# Substitutions in a minibinder against a YdhG-like protein

A loop tyrosine, accompanied by a methionine and a phenylalanine on strands, marked the site on this target, a YdhG-like domain-containing protein from the Terrabacteria group.

Target sequence: MATKSKNDSAAVEAYLATLPQNEQDALESLRRLIKETVPQVEERISYGTTVMFSLGHDLVGFVSQKKHLSFFTASPKLAAAMKDEITKTHKVSGATIHFTPDNPLPTPLVEKIIKARLSENKASRRLNNGLEA

Starting 89-residue binder: SIRDQAKAIVEAYKDLEPSNQFMQELQDKLHILAALIEDLEEAEGGGEPSEEDVEKYRAALQELEDFLEGQENDPVRDELLEKIRAALQ

Every structure and binding outcome here was computed, and none was measured. The binder initially met the target mainly through helix 2, with some contact from helix 3. Each round made substitutions in the baseline, the best binder so far, and only improvements were carried forward.

## Histidine for Gln21, serine for Glu38

Histidine in place of Gln21 with serine in place of Glu38, both on helix 2, was predicted to be neutral for binding. Their hydrogen bonds to target His57 and Ser93 disappeared, and the binder shifted, losing salt bridges. New contacts, from binder Leu33 to target Tyr47 and binder Glu42 to target Ser93, may have compensated.

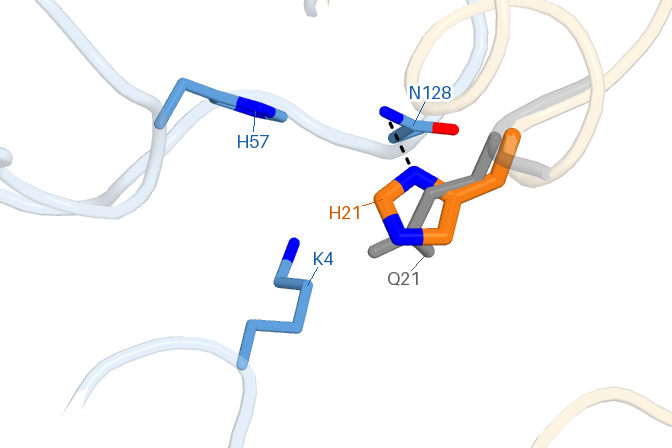
Histidine (orange) in place of Gln21 (gray, overlaid on the new pose), with target Lys4, His57 and Asn128 in blue. In every panel, a dashed line is a polar contact in that particular model; some don't hold up in repeat predictions, and the text doesn't count them.

## Valine for Ile32, methionine for Leu36

Valine in place of Ile32 and methionine in place of Leu36, midway along helix 2, produced essentially unaltered predicted binding. The smaller valine still reached target Tyr47, Met52 and Ala74, perhaps preserving enough hydrophobic contact, although methionine only grazed the tyrosine.

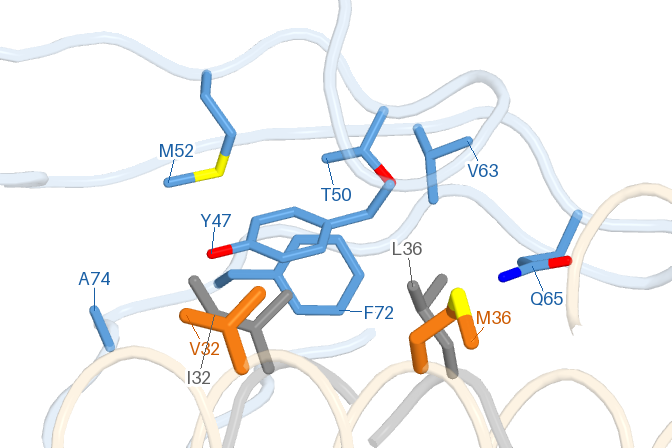
Valine and methionine in place of Ile32 and Leu36, with target Tyr47, Met52, Phe72 and Ala74.

## Valine for Asn20, glutamine for Glu38

With valine in place of loop residue Asn20 and glutamine in place of Glu38, the binder was expected to bind worse. Asn20 had skimmed target Leu127, and Glu38 had hydrogen-bonded to target Ser93. The variant could not be placed reliably, leaving the cause unclear.

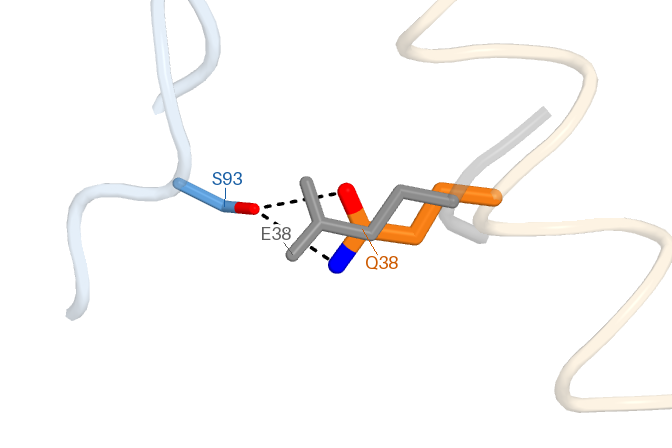
Glutamine in place of Glu38, with target Ser93.

## Glycines for Asp28 and Ala35

Given glycines in place of Asp28 and Ala35 on helix 2, the binder was predicted to bind far better and became the baseline. Asp28 had formed a salt bridge with target Arg117, and Ala35 had rested on target Phe72. The glycines made little contact, but the binder moved, bringing its Gln27 against target Pro76 and its Glu25 into a hydrogen bond with the backbone of target Asp58. Glycine usually destabilizes helices, so a closer fit may have outweighed that cost. Neither substitution was tested alone.

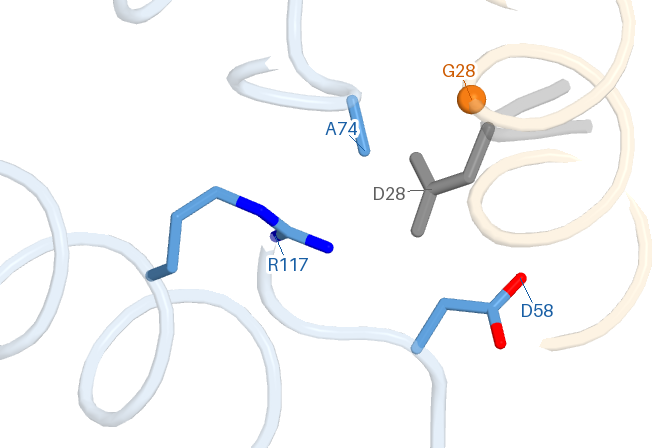
Glycine in place of Asp28, with target Asp58, Ala74 and Arg117.

## Tyrosine for Gln27, methionine for Gln71

Tyrosine in place of Gln27 on helix 2 and methionine in place of loop residue Gln71 left a far weaker predicted binder. Tyrosine kept the contact with target Pro76, but position 71 lost target Met1 and binder Leu33 lost target Tyr47. These modest changes did not explain so large a drop.

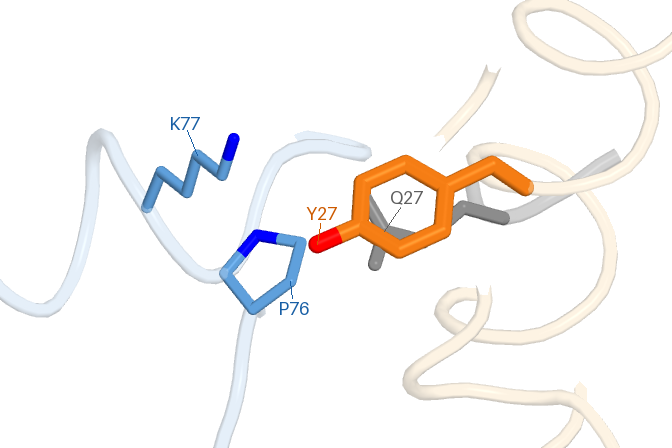
Tyrosine in place of Gln27, with target Pro76 and Lys77.

## Glycine for Asp39

Glycine in place of Asp39 on helix 2 helped predicted binding and was kept. Aspartate had lain against target Gln65. Without it, binder Leu36 hydrogen-bonded through its backbone to that glutamine and reached target Val63, while binder Glu42 bonded to target His68. Removing the side chain apparently let its neighbors approach.

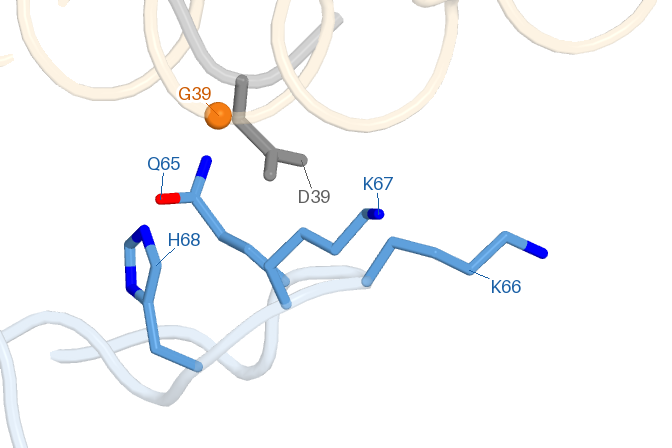
Glycine in place of Asp39, with target Gln65, Lys66, Lys67 and His68.

## Glutamine for Glu63

The computed effect of glutamine in place of Glu63, on helix 3, was neutral. The uncharged amide stayed against target Ser46 and Tyr47 but gave up hydrogen bonds to them and a salt bridge to target Arg44, suggesting that those polar links added little overall.

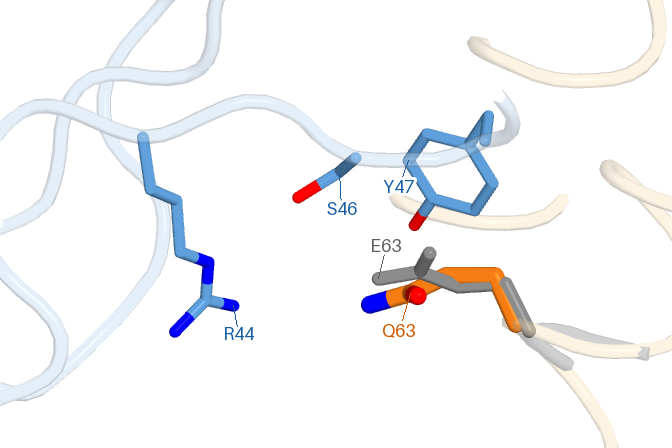
Glutamine in place of Glu63, with target Arg44, Ser46 and Tyr47.

## Aspartate for Asn20

Aspartate in place of Asn20 produced no appreciable change in modelled binding. Asparagine had only brushed the target around Leu127 and Asn128, and aspartate found no lasting partner, consistent with a peripheral position.

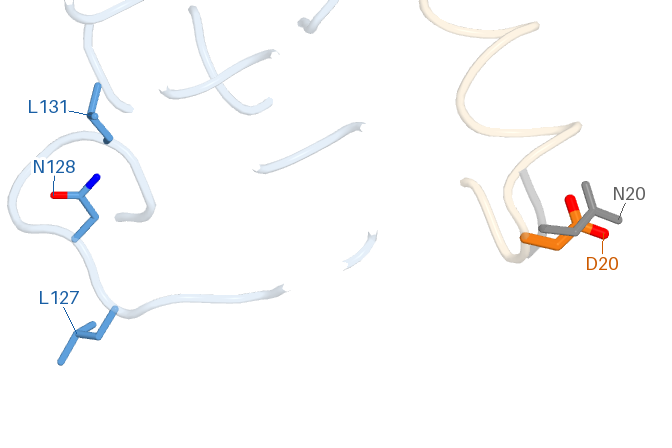
Aspartate in place of Asn20, with target Leu127, Asn128 and Leu131.

## Alanine for Gln21, aspartate for Gly39

With alanine in place of Gln21 and aspartate in place of Gly39, predicted binding was worse. Alanine could not keep the hydrogen bond to target His57. Aspartate bonded to the backbone of target Lys66, but binder Leu36 lost its links to target Val63 and Gln65. This fitted a need for space at 39, though either substitution could have contributed.

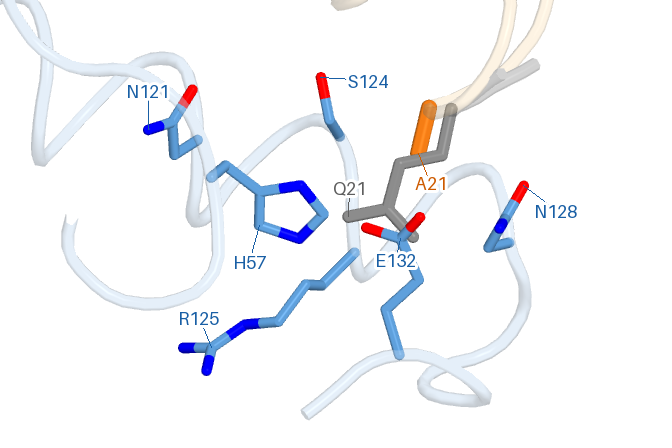
Alanine in place of Gln21, with target His57, Ser124 and Asn128.

## Glutamate for Gln21, valine for Leu33

Given glutamate in place of Gln21 and valine in place of Leu33, the binder was expected to bind better, and both entered the baseline. Glutamate kept the hydrogen bond to target His57 and put a negative charge near target Arg125. Valine, on helix 2, settled against target Tyr47, whereas leucine had lacked a consistent contact. The gain could have come from charge, hydrophobic fit or both.

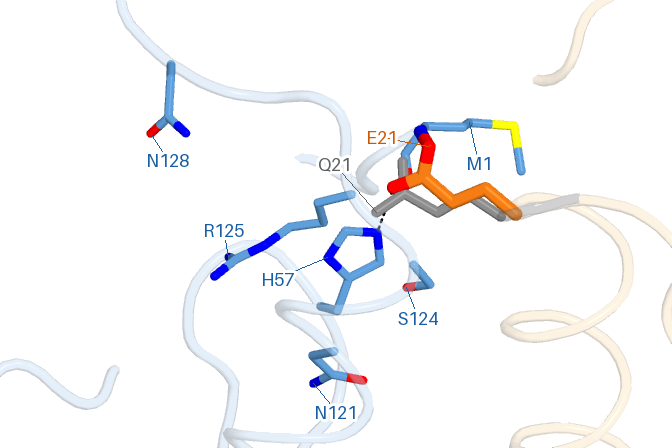
Glutamate in place of Gln21, with target His57, Ser124 and Arg125.

## Lysine for Glu21

Lysine in place of Glu21 left an about equally good predicted binder. The hydrogen bond to target His57 gave way to one from the binder's backbone to target Asn128. Tolerance of the reversed charge argued against a simple electrostatic explanation for the previous round.

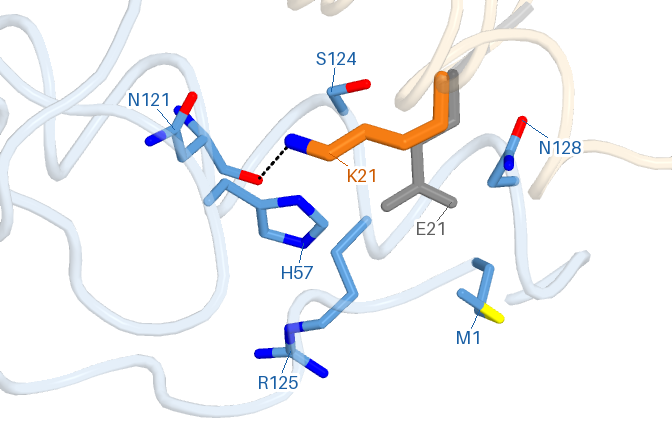
Lysine in place of Glu21, with target His57, Arg125 and Asn128.

## Leucine for Val33, alanine for Gly35

Leucine in place of Val33 with alanine in place of Gly35 hindered modelled binding. Leucine still met target Tyr47, and alanine made fuller contact with target Phe72 and Thr96. However, binder Ile32 lost target Ala74, and binder Leu36 lost its links to target Gln65 and Phe72. The added bulk may have propped the helix away.

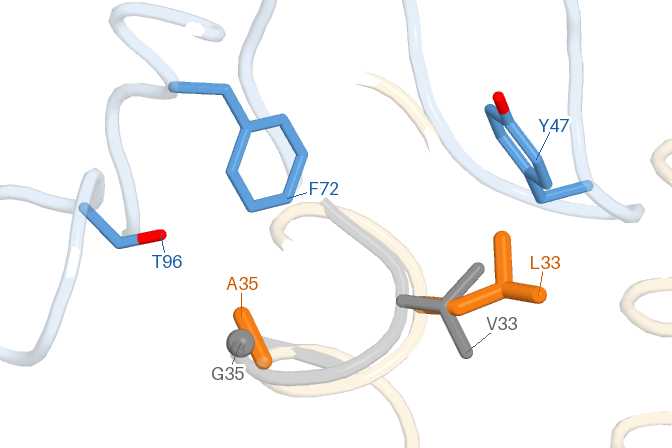
Leucine and alanine in place of Val33 and Gly35, with target Tyr47, Phe72 and Thr96.

## Serine for Gly35, methionine for Leu36

Serine in place of Gly35 with methionine in place of Leu36 was computed to be unfavorable for binding. Serine gained a hydrogen bond to target Thr96, but methionine lacked leucine's close fit against target Tyr47 and Phe72. Methionine's earlier tolerance cast suspicion on serine, although that round had a different baseline and accompanying substitution.

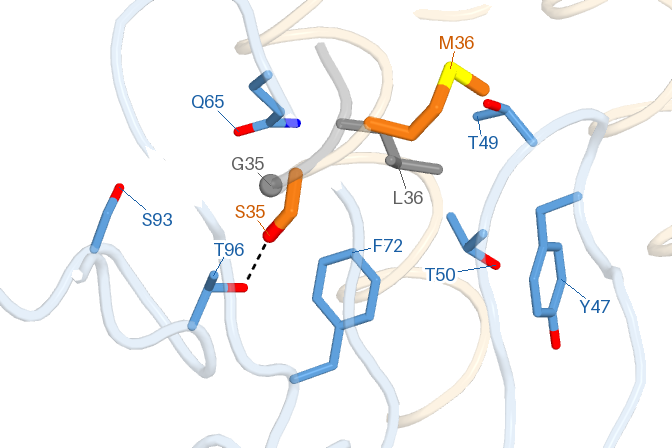
Serine and methionine in place of Gly35 and Leu36, with target Tyr47, Phe72 and Thr96.

## Arginine for Glu21, phenylalanine for Ile32

Arginine in place of Glu21 and phenylalanine in place of Ile32 produced far weaker predicted binding. Arginine kept the hydrogen bond to target His57. Phenylalanine retained isoleucine's partners and extended to target Asp58 and Val60, while binder Glu25 lost its bond to that aspartate's backbone. Since lysine had been tolerated at 21, crowding by the ring seemed the likelier cause, though it was not isolated.

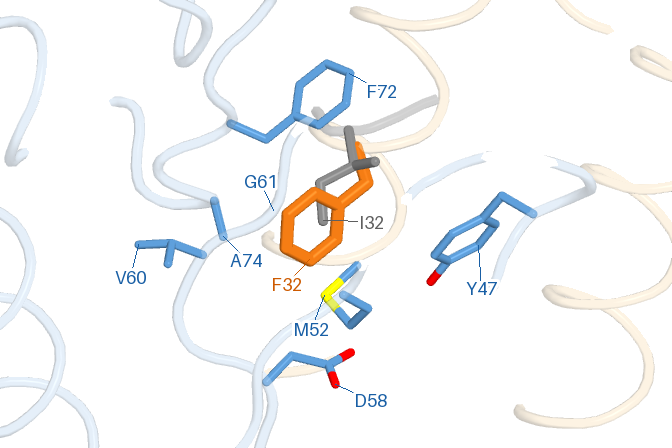
Phenylalanine in place of Ile32, with target Tyr47, Met52, Asp58, Val60 and Phe72.

## Tyrosine for Phe67

With tyrosine in place of Phe67 on helix 3, the binder was expected to bind about the same. Neither ring engaged the target consistently, so the added hydroxyl presumably had little to offer.

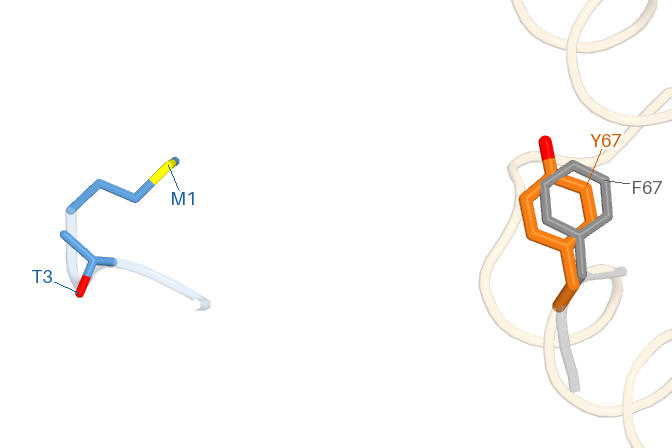
Tyrosine in place of Phe67, with target Met1 and Thr3.

## Aspartate for Gln24

Given aspartate in place of Gln24 on helix 2, the binder was predicted to bind much as before. Aspartate added a hydrogen bond to the existing contact with target Ser124, perhaps offset by binder Glu25 losing its bond to the backbone of target Asp58.

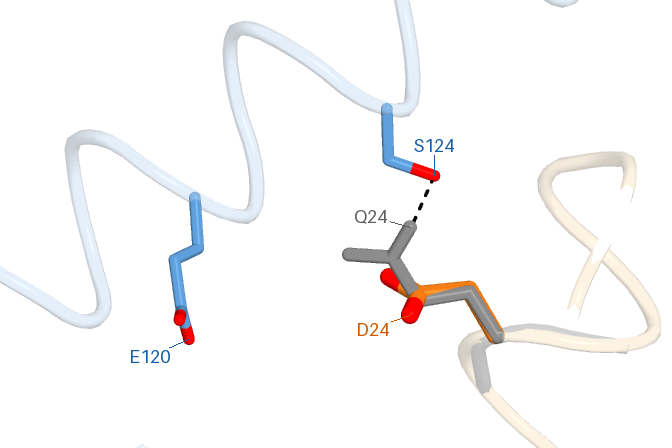
Aspartate in place of Gln24, with target Glu120 and Ser124.

## The final design and the target's preferences

The best design carried Glu21, Gly28, Val33, Gly35 and Gly39. It had a confidently modelled interface and was predicted to bind far better than the starting binder.

Final sequence: SIRDQAKAIVEAYKDLEPSNEFMQELQGKLHIVAGLIEGLEEAEGGGEPSEEDVEKYRAALQELEDFLEGQENDPVRDELLEKIRAALQ

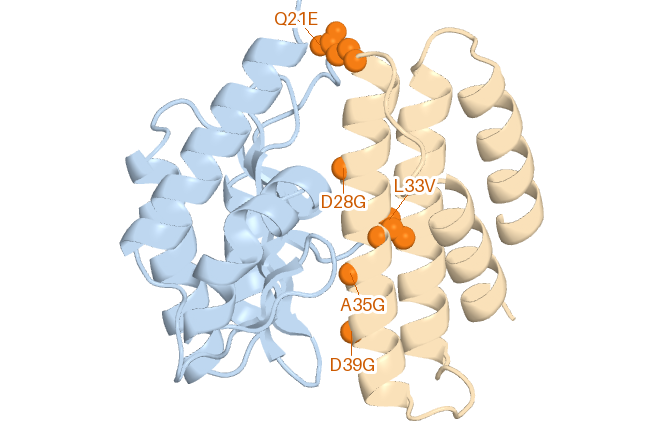
The final complex, with the target pale blue, the binder pale orange and the substituted side chains as orange spheres.

The predictions favored a helix 2 with aliphatic side chains around target Tyr47: binder Ile32, Val33 and Leu36, with Ile32 also reaching target Met52, Phe72 and Ala74. They favored glycine at binder positions 28, 35 and 39, facing target Ala74, Phe72 and Gln65, although only the benefit at 39 was isolated.

Polar contacts surrounded this core, with binder Glu21, Glu38, Glu42 and Glu63 hydrogen-bonded to target His57, Ser93, His68 and Ser46, respectively. Binder positions 21, 24 and 63 each accepted a change of charge. The predictions disfavored combinations that put aromatic rings at binder positions 27 or 32, or restored side chains at 35 or 39, even when these added contacts.